# Mutations in a minibinder against a tail fiber assembly protein

The target was a tail fiber assembly protein from Enterobacteriaceae.

Target sequence: MDFRMSEQPRTITIYNLLAGTNEFIGEGDAYIPPHTGLPANSTNIAPPDIPAGFVAVFNSDDASWHLVEDHRGKTVYDVASGDALFISELGPLPENVTWLSPEGEYQKWNGTAWVKDAEAEKLFRIREAEETKNNLMQVASEHIAPLQDAADLEIATEEE

Starting binder sequence: SEEIKKEVEKTVKEFIKNNPGSKNIAIAFPIDSEEDVEEVREAAYKIMEEVKSKVRFLRISVYLPEEGEEVGNFEYMRRYEEQ

Nothing here was measured; all structures and effects on binding are computed predictions.

1. Taken on its own, the binder mutation Y63W appeared to strongly favor predicted binding. In strand 2, the tyrosine had rested against target T36, G37 and L38 and hydrogen-bonded to the L38 backbone. Tryptophan gave up L38, kept T36 and G37, and reached target M5. Elsewhere, binder P65 met target H35, while binder A26 and R59 lost some contacts. The larger ring probably repaid these losses by covering nonpolar surface at the methionine. This variant became the working design.

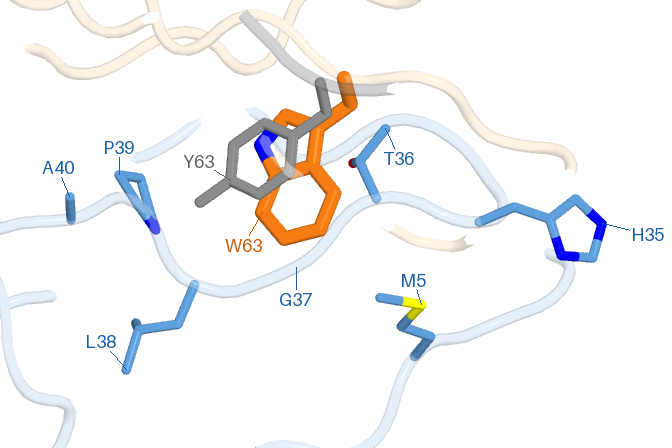
Y63W beside target M5, T36, G37 and L38, with the old side chain in gray, the new one in orange and target residues in blue. Throughout, dashed lines are the polar contacts of just the one model drawn; only those that persist from model to model count as bonds in the text.

2. The binder with A28V and E70D was expected to bind the target more avidly than the working design. In strand 1, valine kept the backbone hydrogen bonding to target Y31 and the contacts with P33 and T36, and exchanged target I32 for P39. In strand 3, the shorter aspartate lost a hydrogen bond to the backbone of target A40. Binder A26 and R59 recovered their earlier contacts, while R56 and P65 lost theirs. A better fit of valine between the target prolines could explain the gain, but neither mutation was tested alone. Both were carried forward.

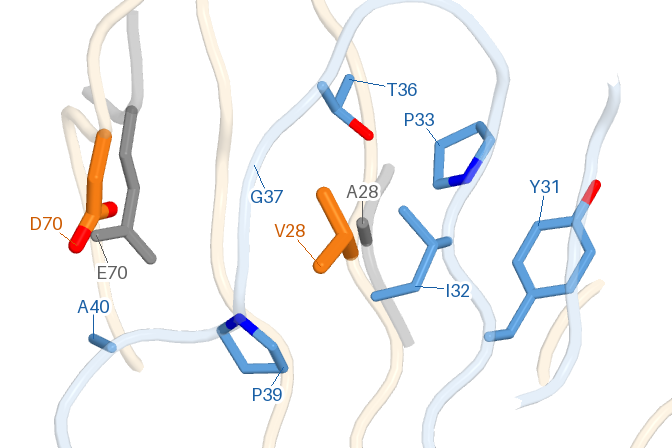
A28V and E70D with target Y31, I32, P33, T36, P39 and A40.

3. The next variant combined S22N and P30A. Relative to the working design, its predicted affinity was lowered. At loop position 22, asparagine preserved the serine's hydrogen bond to target D29 and added packing against it. In strand 1, proline had lain against target P33, whereas alanine only grazed P33 and T36. Losing that contact, or the rigidity of proline, may have outweighed any benefit in the loop. Neither mutation was kept.

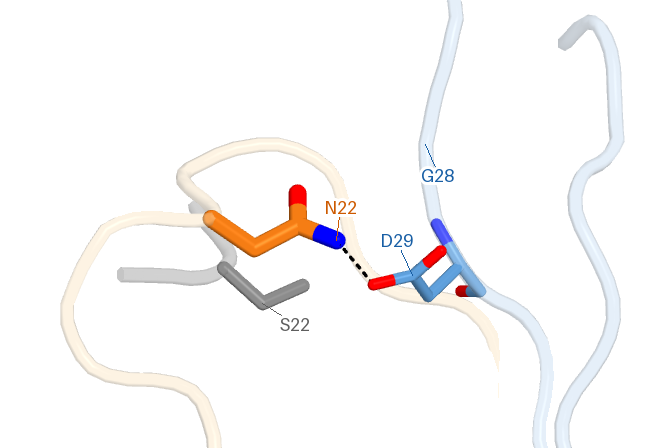
S22N beside target G28 and D29.

4. It seemed that R59M, N73R and E75N left predicted affinity about where it was. Binder R59, in strand 2, had hydrogen-bonded to target N16 and the backbones of L17, A40 and N41; methionine simply leaned on target P39. In strand 3, R73 maintained contact with target A40, and N75 lost a marginal contact with N41. A hydrogen bond to the A40 backbone passed from binder S61 to D70. Either the polar network of R59 mattered less than its extent suggested, or the new contacts compensated. The working design was unchanged.

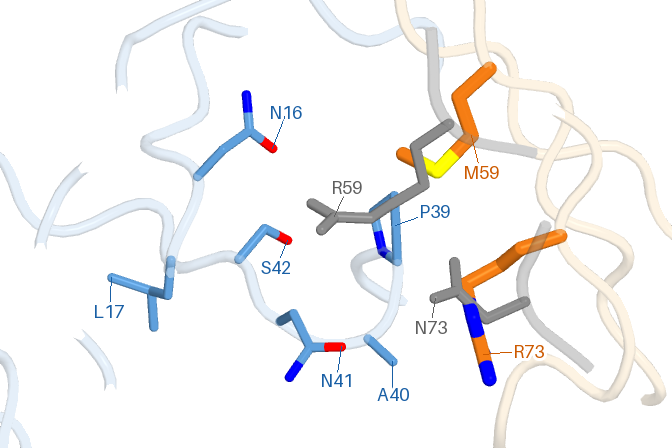
R59M and N73R with target N16, L17, P39, A40 and N41.

5. In summary, F15Y with W63H was a large setback for predicted binding. In helix 1, phenylalanine had covered target T11, D29 and Y31, but tyrosine retained only Y31, and the binder's own T11 lost contact with that ring. Histidine at position 63 held target T36 and G37 without reaching M5. New hydrogen bonds between binder E66 and target H35 did not rescue the variant. Reduced nonpolar packing at either site, or both, was a plausible cause, and the pair was discarded.

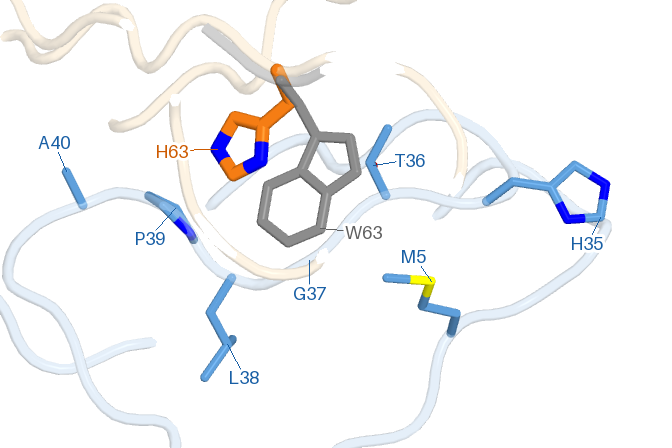
W63H with target M5, H35, T36 and G37.

6. Carrying N24K, A26E and P30E, the binder was severely impaired in predicted binding relative to the working design. All three positions lay in strand 1. N24 and A26 had paired with the target backbone at E27, D29 and Y31, with A26 also fitting against target A30 and P39, and P30 had met target P33. The variant could not be placed reliably on the target, so its contacts were unknown. A charge in the small nonpolar site of A26 may have disrupted the pairing, although the other mutations could also have been responsible. None was retained.

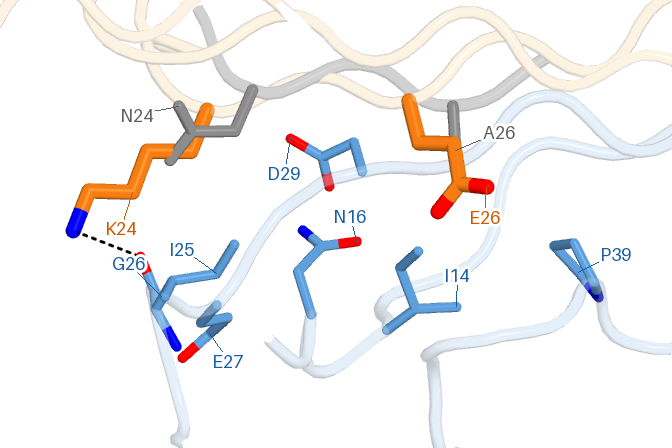
A26E and N24K with target I14, N16, E27, D29 and P39.

7. Taken as a set, I25K, P30Y and D70L appeared roughly neutral for predicted binding. In strand 1, lysine formed a salt bridge with target D29, which isoleucine had scarcely reached. Tyrosine took over the contact with target P33, and leucine sat more closely against target A40 than aspartate had. However, binder S22 lost its hydrogen bond to D29, and binder T11 left target Y31. Gains and losses may have canceled, and the set was not adopted.

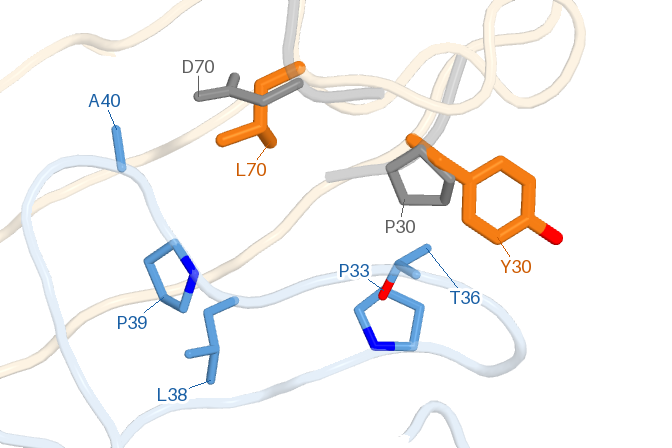
P30Y and D70L with target P33, T36, L38, P39 and A40.

8. The binder with F15K and R59Y was expected to bind far less avidly than the working design. No dependable model of the complex emerged. The mutations removed both the phenyl ring that lay on target T11, D29 and Y31 and the arginine that bonded to target N16, L17, A40 and N41. Because variant 4 had tolerated losing R59, suspicion fell on the charged lysine at position 15, but a bulky tyrosine at 59 might also have fitted poorly. Both were dropped.

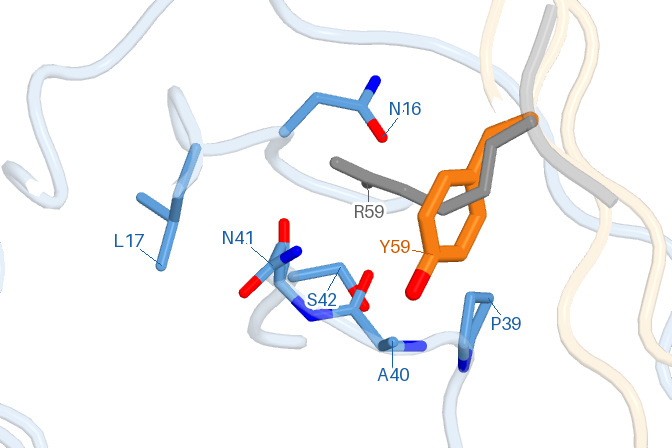
R59Y, superimposed on the working design's pose, with target N16, L17, P39, A40 and N41.

9. Another variant combined P65K, G68Q and N73A. Relative to the working design, its predicted affinity was raised. At loop position 65, proline had brushed target H35 and T36, whereas lysine made no lasting contact. In strand 3, glutamine came just within reach of target M5 and H35, unlike glycine, and alanine replaced the asparagine's packing on target A40 with faint contacts to A40 and N41. Binder R59 lost its hydrogen bond to target N16 and its packing on A40. These contacts did not explain the improvement. All three mutations entered the working design.

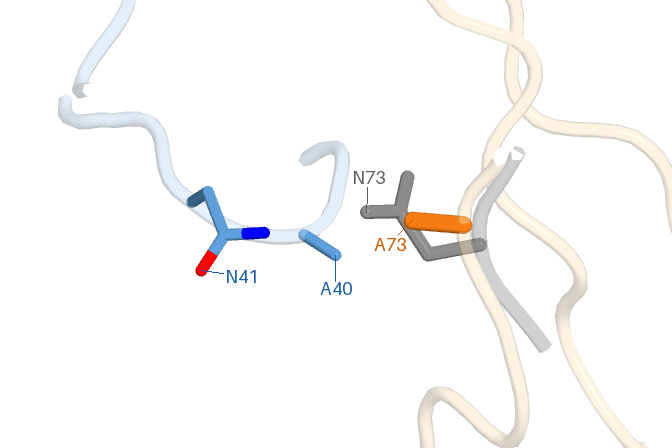
N73A beside target A40 and N41.

10. It seemed that R59K left modeled affinity essentially where it was. Lysine kept the hydrogen bonds to the backbones of target A40 and N41, and bonded to N16 in place of L17. Binder F15 also lost contact with target D29. One long, positively charged hydrogen-bond donor apparently served about as well as the other. Arginine was retained.

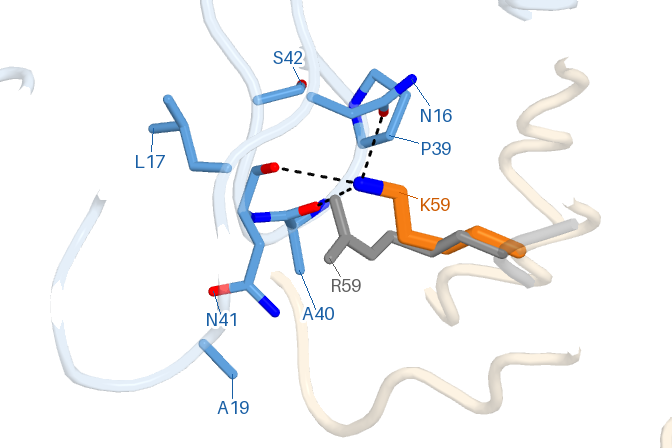
R59K with target N16, L17, A40 and N41.

11. In summary, E34D with D70T was predicted to be a neutral change. Position 34, in helix 2, made no persistent target contact with either side chain. Binder D70 rested on target A40 in the working design, whereas threonine only skimmed L38 and A40. This suggested that close packing at position 70 contributed little. Neither mutation was carried forward.

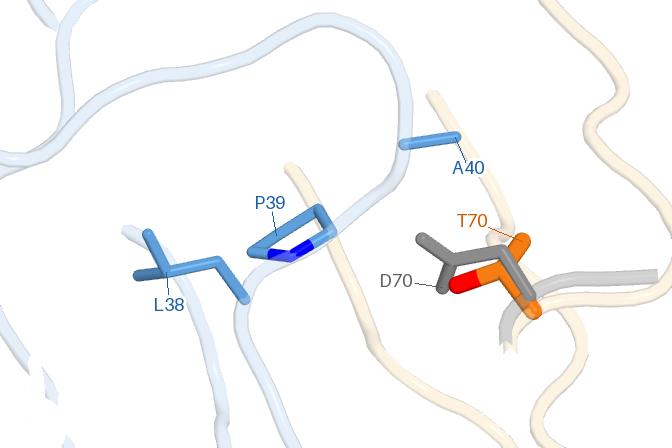
D70T beside target L38, P39 and A40.

12. Carrying S22R, A26M and A73S, the binder was greatly impaired in predicted binding compared with the working design. Arginine replaced the serine's hydrogen bond to target D29 with a salt bridge, and S73 stayed in marginal contact with target A40. Methionine preserved the backbone pairing and the packing on target A30 and P39, and extended to I14, N16 and G28. The added contacts gave no direct explanation for the loss. Crowding beside the paired strands was one possibility, but A26M was not tested alone. The variant was rejected.

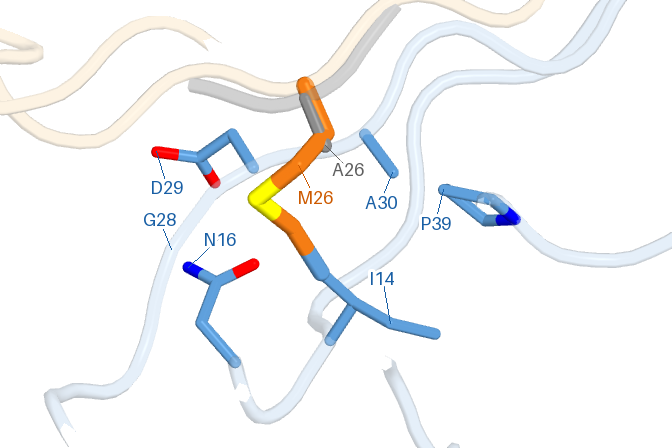
A26M with target I14, N16, G28, D29, A30 and P39.

13. Taken together, E7R, F29I and R59K appeared neutral for computed binding. Position 7 in helix 1 and position 29 in strand 1 had no stable target contact before or after mutation. K59 again bonded to target N16 and the A40 and N41 backbones, giving up the arginine's bond to L17. The result agreed with variant 10, and the working design stood.

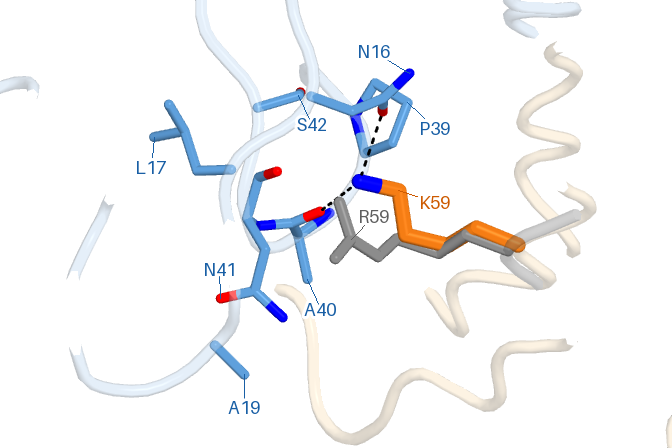
R59K near target N16, L17, P39, A40 and N41.

14. The binder with R59K and Y76W was expected to bind about as avidly as the working design. Lysine repeated its exchange of target L17 for N16, and neither aromatic residue at position 76, in strand 3, engaged the target consistently. Since R59K alone had been neutral, Y76W probably added little. The same substitution had helped at position 63, where the ring met the target. The pair was not kept.

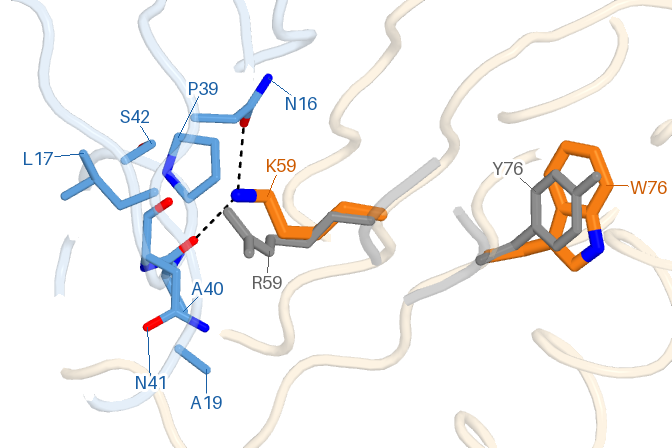
R59K and Y76W with target N16, L17, A40 and N41.

15. A further variant carried K65L. Relative to the working design, its predicted affinity was neither clearly raised nor lowered. Leucine lightly touched target H35 and T36, where lysine had made no sustained contact, and binder Q68 gained packing on target M5 and a hydrogen bond to the H35 backbone. These additions were apparently of little net value, and lysine was retained.

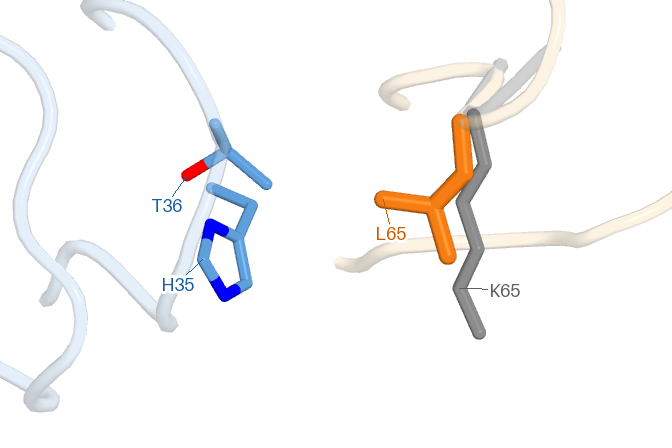
K65L beside target H35 and T36.

The best design overall was variant 9, which carried A28V, Y63W, P65K, G68Q, E70D and N73A. It was predicted to bind far better than the starting binder, and its interface was modeled with confidence.

Final binder sequence: SEEIKKEVEKTVKEFIKNNPGSKNIAIVFPIDSEEDVEEVREAAYKIMEEVKSKVRFLRISVWLKEEQEDVGAFEYMRRYEEQ

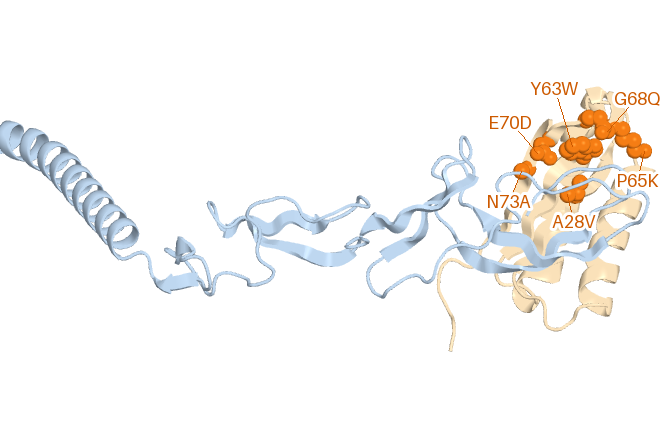
The final complex, with the target in pale blue, the binder in pale orange and side chains that differ from the start as orange spheres.

The predictions favored a binder whose strand 1 paired with the target backbone at D29 and Y31 through binder positions 24, 26 and 28. The preferred side chains along this strand were compact and nonpolar: alanine at 26 against target A30 and P39, valine at 28 against P33, T36 and P39, and proline at 30 against P33. Binder T11, F15 and I27 gathered around target Y31, while binder S22 and N24 supplied hydrogen bonds to target D29 and E27. The clearest individual preference was for tryptophan at 63, spanning target M5, T36 and G37. Also in strand 2, F57 covered target N16 and I25 and S61 bonded to the A40 backbone, although neither was varied. Position 59 accepted arginine or lysine, and position 70 appeared permissive.

The predictions most strongly disfavored variants that put a large or charged residue at binder position 26 or replaced F15, with the caveat that these changes always came with others. Added salt bridges to target D29 and mutations away from the interface brought no evident benefit. Modeled affinity appeared to depend more on undisturbed strand pairing and well-fitted nonpolar side chains than on accumulating contacts.